# A nanobody against a BolA/IbaG family protein

The surface this nanobody covers combines a helical face, the neighboring strands and nearby loops, mixing nonpolar side chains with charged ones. It belongs to a BolA/IbaG family iron-sulfur metabolism protein from Bdellovibrionales.

Target sequence: MPENKNLFPEITDLGYNACSMTAEEMEKRLKATYPQSTVAVIDSRGDQHHFEIRIKAPELETKTLIERHQEIMSVFDKELKSGEIHALSIKTL

Starting nanobody: EVQLVESGGGLVQAGGSLRLSCVASGINANMPFMAWYRQPPGNERDWVATIYEDTINYADSVKGRFTVSRDNAKNTLYLQMNSLEPEDTATYYCWDLLAMIWGQGTLVTVSS

Here is the predicted structure of the unmutated complex.
């Protein structure tokens, strides 16, 4: 870490650990991606790592099950890569 | 559709090694998004590792001892387990995140 005489906060001290993934945040992101959707996200183990997503959206109704899962998982691509999310269970309605 | 079959479990002494396999079969049996879980006797399934495309994340309890790899030509996911401890005793399952299916499990018993 730099030993600075300046009062610069380190760029990594803010924000990158402040946003734990929560069911509420996942719901917001899914609603933003699918504005006409009905969404519920459940922290299925209470561990902030395993989530069940229940979603109904017009954009998904014409897609195969695998296509729906792929698209929904891609919304959380960063969190799946970082290990913040260990796995998702997806139910399209 | 897709089916997953784990194998390679067995009885091993503490400090030993085992390699588990998870073979995918069926239409579009690609394995870009996979996970390993384990279920100790009388307990819930615990997360072991997730493969998400080219990124692999491990549970803290297995980091440095377990390694996940994939052979796409064989549609096979591997779990190399080294420095095994009695606490690693469990039925090990692979999980396909896209298809949302489990394999049947393979039992690993680590004796002291």
């Amino acid at each position: 870490m730099p030993e600075n005489k300046n009062l610069f906060p380190e760029i990594t001290d803010l924000g990158y650990n402040a946003c734990s993934m929560t069911a509420e945040e996942m719901e917001k992101r899914l609603k933003a991606t699918y504005p006409q959707s009905t969404v519920a996200v459940i922290d299925s183990r209470g561990d902030q790592h395993h989530f069940e997503i229940r979603i109904k959206a017009p954009e998904l109704e014409t897609k195969t099950l695998i296509e729906r899962h792929q698209e929904i998982m891609s919304v959380f691509d960063k969190e799946l890569k970082s290990g913040e999310i260990h796995a998702l269970s997806i139910k399209t309605l | 559709e897709v089916q997953l079959v784990e194998s390679g479990g067995g009885l091993v002494q503490a400090g030993g090694s085992l390699r588990l396999s998870c073979v995918a079969s069926g239409i579009n049996a690609n394995m870009p998004f996979m996970a390993w879980y384990r279920q100790p006797p009388g307990n819930e399934r615990d997360w072991v590792a997730t493969i998400y495309e080219d990124t692999i994340n491990y549970a803290d309890s297995v980091k440095g001892r377990f390694t996940v790899s994939r052979d796409n030509a064989k549609n096979t996911l591997y779990l190399q387990m080294n420095s095994l401890e009695p606490e690693d005793t469990a039925t090990y399952y692979c999980w396909d995140l896209l298809a949302m299916i489990w394999g049947q499990g393979t039992l690993v018993t680590v004796s002291s």

All structures here are modeled, so every effect on binding is a prediction rather than a measurement. Numbering runs sequentially along each chain, without an antibody numbering scheme.

Initially, the nanobody's CDR1 and CDR3 meet around target M73, CDR2 lies against target D77 and K81, and the framework touches target R45, H50 and H86. Each mutant carries replacements in the nanobody and is compared with the template, the best design so far.

## 1. F33Y and A99R

F33Y in CDR1 and A99R in CDR3 give a predicted gain, and this mutant becomes the template. Tyrosine keeps phenylalanine's packing on target M73 and adds packing and a hydrogen bond with Q70, a plausible benefit. Position 99 only grazes target I66 either way, though neighboring L98 now packs against it.

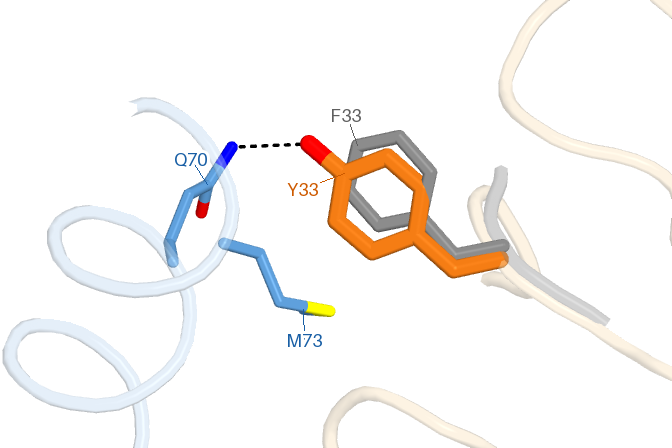
F33Y beside target Q70 and M73, with the old side chain gray, the new one orange and target residues blue. The close-ups each come from a single predicted structure, whose polar contacts are dashed; some don't hold up in repeat predictions, and the text doesn't count them.

## 2. P32Y, Y33W and T55A

With P32Y and Y33W in CDR1 and T55A in CDR2, the nanobody is predicted to bind more tightly, and all three are kept. Position 32 makes no steady contact before or after. W33 retains target M73 but gives up Q70, while A55 rests on target K81 as threonine did. These contacts do not explain the gain.

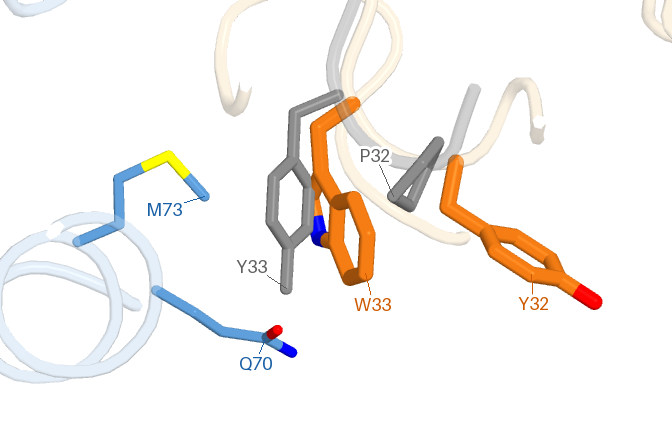
Y33W and P32Y, with target Q70 and M73.

## 3. N28T, N30D and M100N

Combining N28T, N30D and M100N produces a predicted loss. Neither CDR1 position has a steady contact in either form. In CDR3, M100 packs on target H69, S89 and I90, whereas the shorter, polar asparagine offers only a hydrogen bond to S89. Framework W47 also leaves target H50. Lost packing is the likely cost.

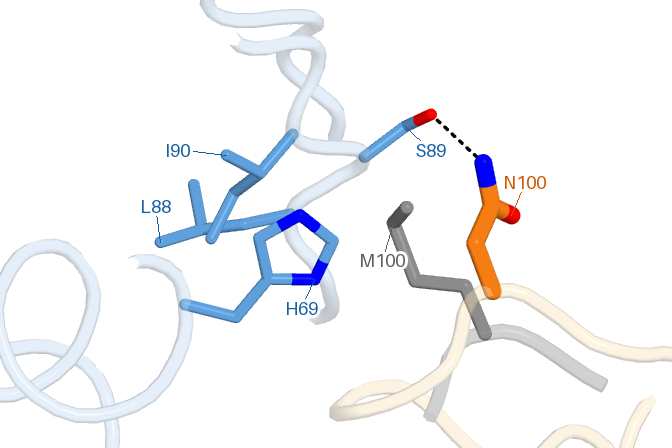
M100N near target H69, S89 and I90.

## 4. E53K and M100N

The mutant carrying E53K and M100N is predicted to bind more weakly. In CDR2, E53 forms a salt bridge with target K81 but sits near the like-charged D77; lysine pairs with D77 instead. N100 hardly reaches target S89, and W47 again loses target H50. Losing methionine may outweigh any benefit from the charge reversal.

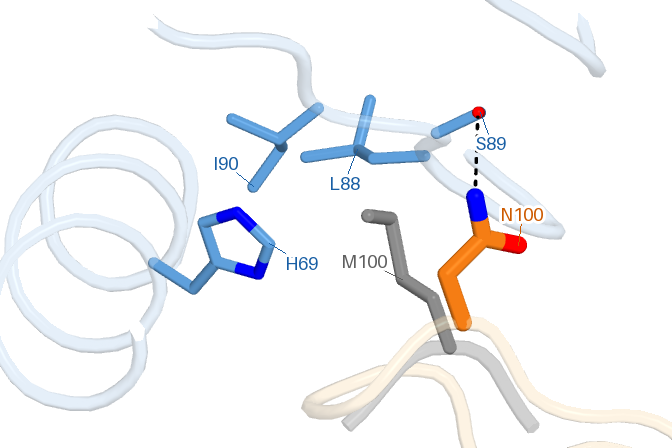
M100N with target H69, L88, S89 and I90.

## 5. L97E, L98G and R99V

L97E, L98G and R99V, all in CDR3, cause a large predicted loss, leaving no reliable model of the complex. In the template, L98 packs on target I66, H69 and Q70 and makes a backbone hydrogen bond to H69, while its neighbors touch only lightly. Glycine removes that side chain, and glutamate brings charge toward target M73 and L80; either could be damaging.

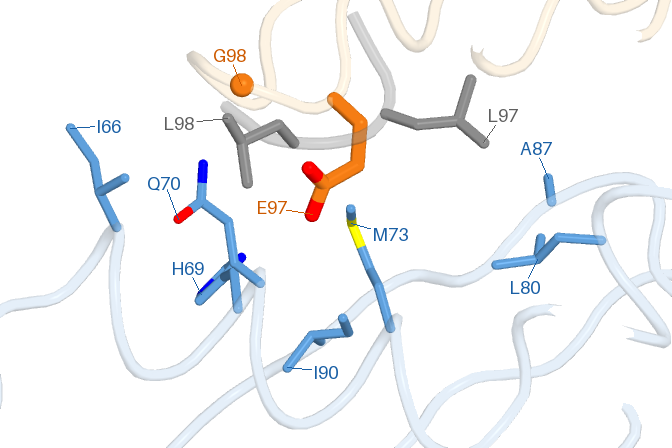
L98G and L97E with target I66, H69, Q70, M73 and L80.

## 6. W33V, T50N and A55W

W33V, T50N and A55W together are predicted to bind much more weakly. Valine scarcely reaches target M73, which tryptophan covered. N50 preserves threonine's hydrogen bond to the target H86 backbone, and W55 still packs on K81. However, binder E53 loses its salt bridge and W47 its packing on target H50, suggesting a wider disturbance.

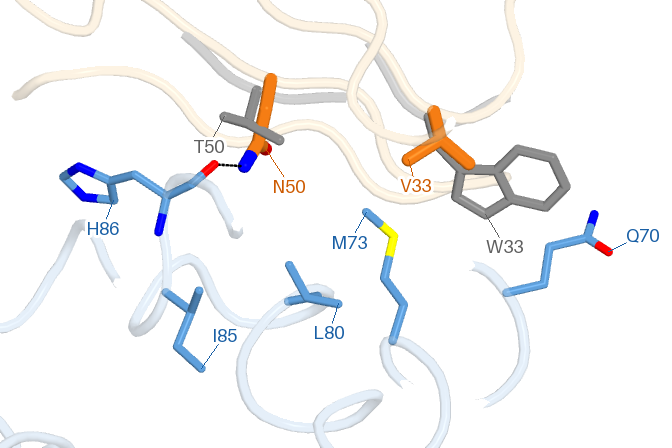
T50N and W33V with target M73 and H86.

## 7. W33Y, E53K and L97M

W33Y, E53K and L97M yield a predicted gain and define the new template. Where leucine only brushed the target, flexible M97 packs on M73, L80, A87 and L88. K53 trades the salt bridge with target K81 for one with D77, removing a like-charge pairing. Y33 keeps target M73, which binder Y52 now also contacts. Both packing and charge may contribute.

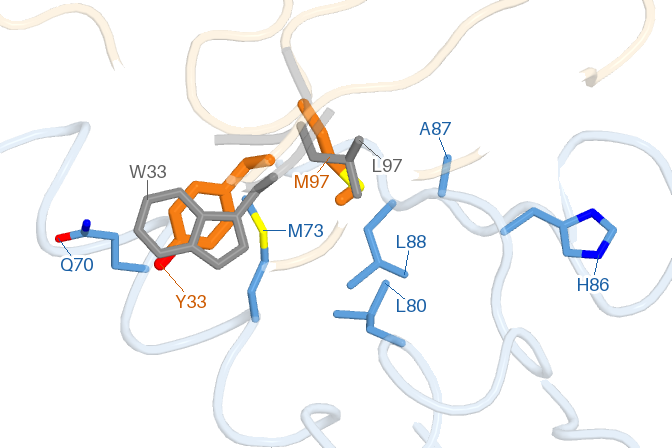
L97M and W33Y with target M73, L80, A87 and L88.

## 8. Y33M, T50N and M97F

For Y33M, T50N and M97F, the predicted loss is large. M33 barely meets target M73, and binder Y52 and L98 lose it too. Rigid F97 keeps most of methionine's contacts but misses target L88. N50 retains its hydrogen bond, while W47 loses target H50. Thinner packing around M73 is one likely cause.

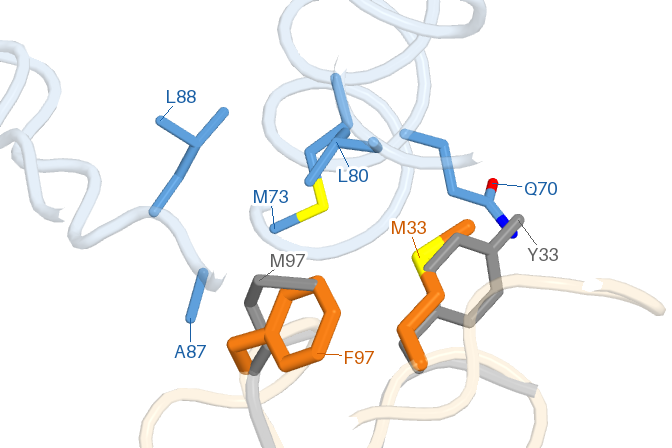
M97F and Y33M with target M73, L80, A87 and L88.

## 9. Y33Q, N57L and L98T

Introducing Y33Q, N57L and L98T brings a large predicted loss, with no dependable binding orientation. Smaller polar side chains replace two that covered target M73. In CDR2, N57 packed on target G83 and hydrogen-bonded to the K81 backbone, which a leucine side chain cannot do. Their separate effects are unresolved.

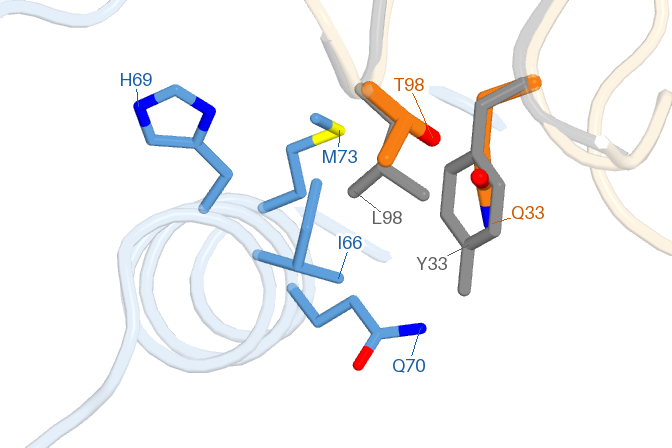
L98T and Y33Q overlaid on the template's pose, with target I66, H69, Q70 and M73.

## 10. T50N, M97W and M100S

The T50N, M97W and M100S mutant is predicted to bind far more weakly. N50 still bonds to target H86. Tryptophan, like phenylalanine, misses target L88, so extra bulk apparently does not substitute for methionine's shape. Serine makes no steady contact, abandoning target H69, S89 and I90.

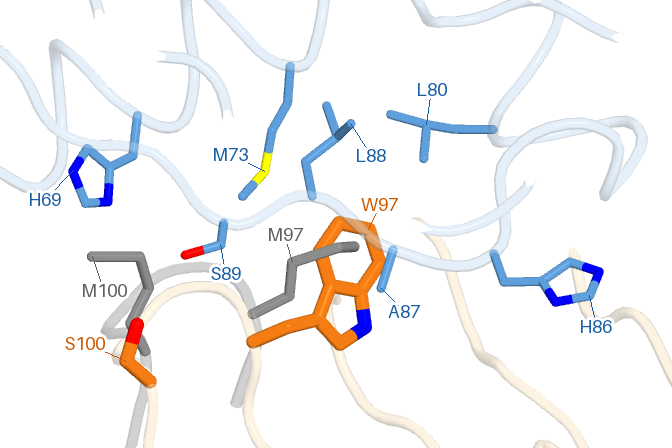
M97W and M100S with target H69, M73, L88 and S89.

## 11. Y33R, Y52N and A55G

Y33R, Y52N and A55G lead to a large predicted loss, and the nanobody cannot be placed confidently. The template's Y52 lies across target M73, D77, L80 and K81 and hydrogen-bonds to D77, a span probably beyond asparagine. The mutant also lacks the Y33 ring over target M73 and the A55 methyl against K81.

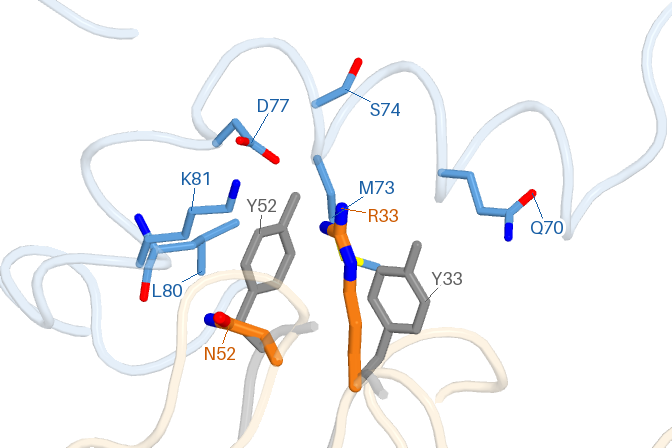
Y52N and Y33R overlaid on the template's pose, with target M73, D77, L80 and K81.

## 12. Y33H, A55G and M100L

A large predicted loss follows Y33H, A55G and M100L, and the pose is uncertain. Histidine offers target M73 a smaller, more polar ring, glycine has no side chain for K81, and leucine branches where methionine extended toward I90. Modest changes may add up, but no new contacts are available to confirm this.

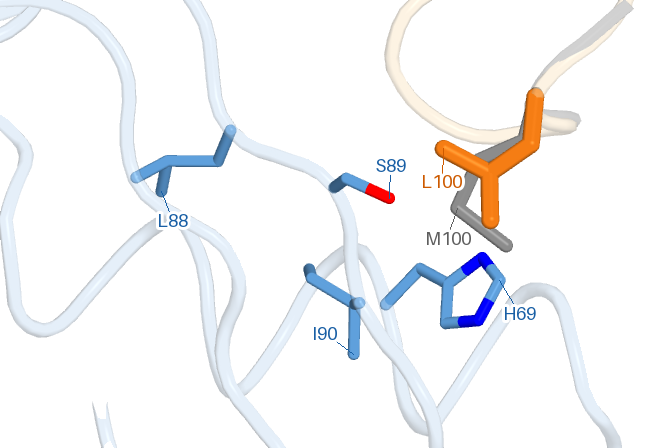
M100L overlaid on the template's pose, with target H69, S89 and I90.

## 13. Y52L and M97L

With Y52L and M97L, binding is predicted to be much weaker, and no trustworthy pose emerges. Leucine at 52 lacks the ring that lay along the target helix and the hydroxyl suited to D77. Leucine at 97 made only light contact in the previous template. Both changes probably uncover target M73 and L80.

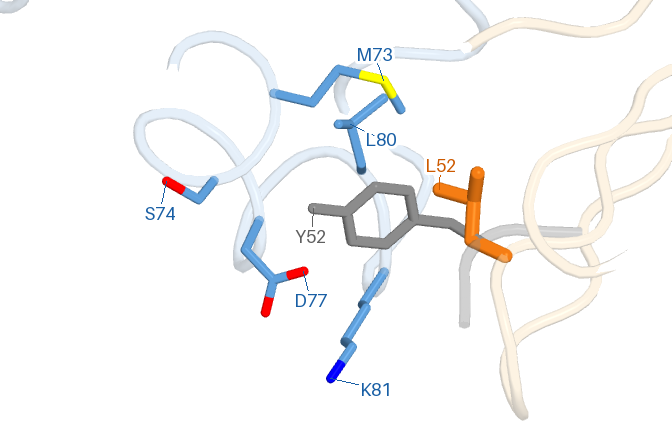
Y52L with target M73, D77, L80 and K81.

## 14. K53G, M97L and M100N

K53G, M97L and M100N result in a large predicted loss. Glycine forfeits the salt bridge to target D77, L97 packs only on A87, and N100 again exchanges packing for a hydrogen bond to S89. Binder R99 gains packing on target I66, apparently too little to compensate.

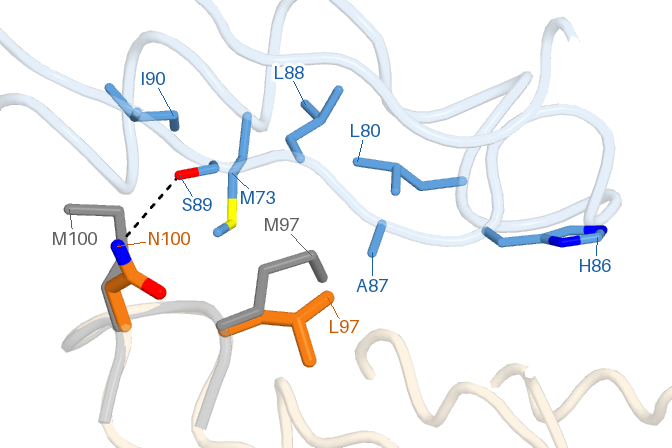
M97L and M100N with target M73, A87, S89 and I90.

## 15. K53D, A55V and M97L

A nanobody with K53D, A55V and M97L is predicted to bind more weakly. Aspartate cannot pair with target D77 and only skims K81, while V55 maintains alanine's contact there. L97 merely brushes target M73, L80, H86 and A87, supporting the inference that methionine fits this patch better.

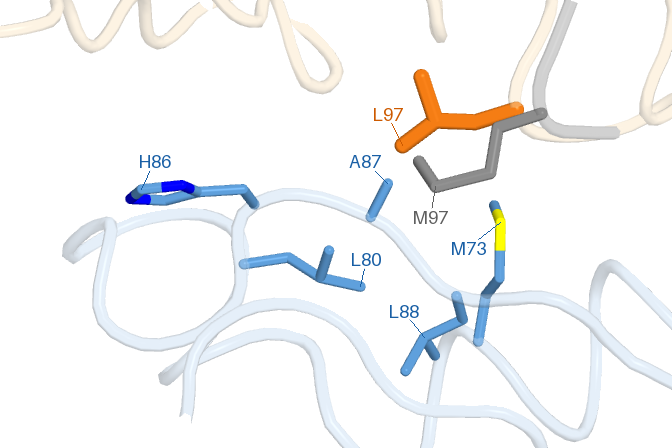
M97L with target M73, L80, H86, A87 and L88.

## 16. T50N, Y52F and M100V

T50N, Y52F and M100V incur a large predicted loss. F52 keeps tyrosine's packing but loses the hydrogen bond to target D77. Short V100 barely reaches methionine's former partners, and M97 loses target L88. N50 again bonds to target H86, so that contact does not explain why T50N keeps accompanying large losses.

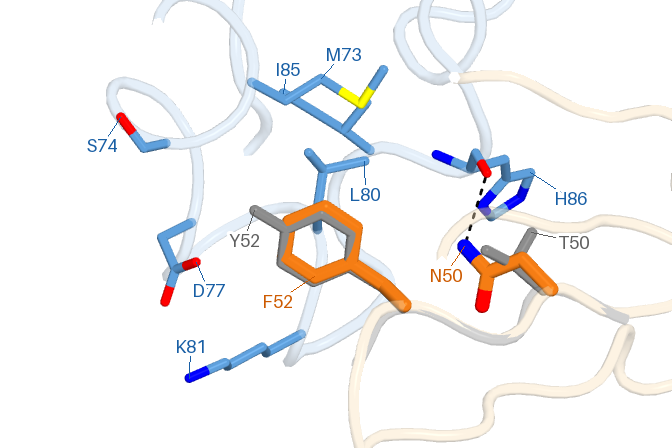
Y52F and T50N with target D77, K81 and H86.

## 17. A55Q and N57W

The pair A55Q and N57W is predicted to bind much more weakly. Q55 still packs on target K81, and W57 keeps the backbone hydrogen bond while adding packing on K81 and S82. Elsewhere, framework Y37 loses target H50, Y52 loses target M73, and K53 approaches the like-charged target K81. The added bulk may shift the whole nanobody.

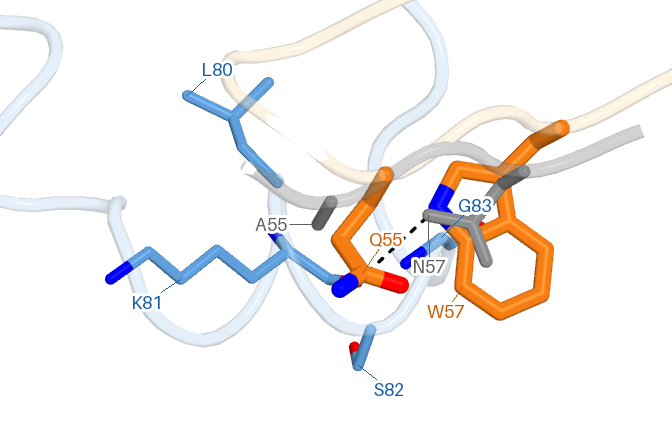
N57W and A55Q with target K81, S82 and G83.

## 18. N57Q, R99I and M100I

N57Q, R99I and M100I give a predicted loss. Q57 preserves the hydrogen bond to target K81 and adds packing on S82, while I99, like arginine, only grazes the target. I100 holds target H69 and S89 but misses I90, so its shorter reach may be responsible.

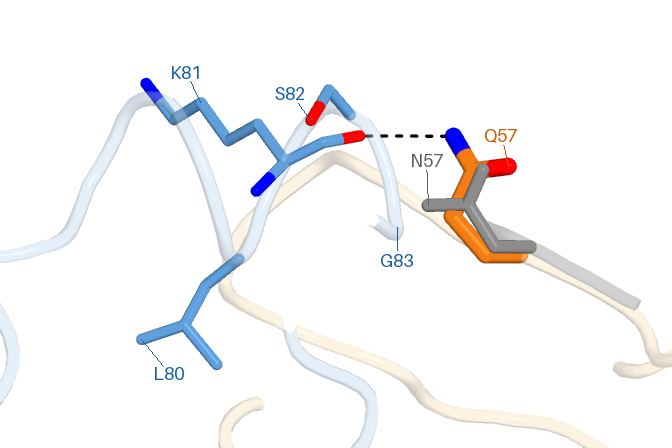
N57Q with target K81, S82 and G83.

## The resulting design

Mutant 7 is the best overall, with a confidently modeled interface and a large predicted gain over the start. It carries P32Y, F33Y, E53K, T55A, L97M and A99R.

Final sequence: EVQLVESGGGLVQAGGSLRLSCVASGINANMYYMAWYRQPPGNERDWVATIYKDAINYADSVKGRFTVSRDNAKNTLYLQMNSLEPEDTATYYCWDMLRMIWGQGTLVTVSS

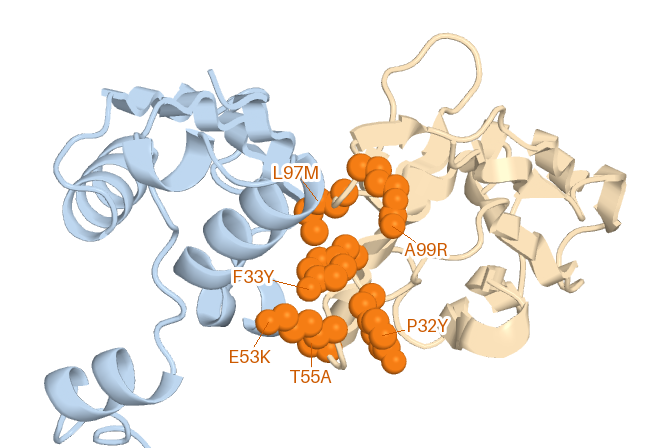
The final complex, with the target pale blue, the nanobody pale orange and side chains that differ from the start as orange spheres.

## What this target wants

The predictions favor nonpolar packing around target M73: an aromatic tyrosine or tryptophan at binder position 33, leucine at 98, and methionine at 97 reaching target L80, A87 and L88. A second methionine, at 100, spans target H69, S89 and I90.

In CDR2, they favor Y52 and K53 as partners for target D77, a small residue at 55, and compact T50 and N57 bonding to the target backbone. Framework Y37 and W47 support the interface at target H50.

The models argue against shorter or polar replacements at these packing positions, rings at 97, asparagine at 50 and extra bulk at 55 and 57. Because replacements always come in groups, each preference remains an inference from combined predicted effects.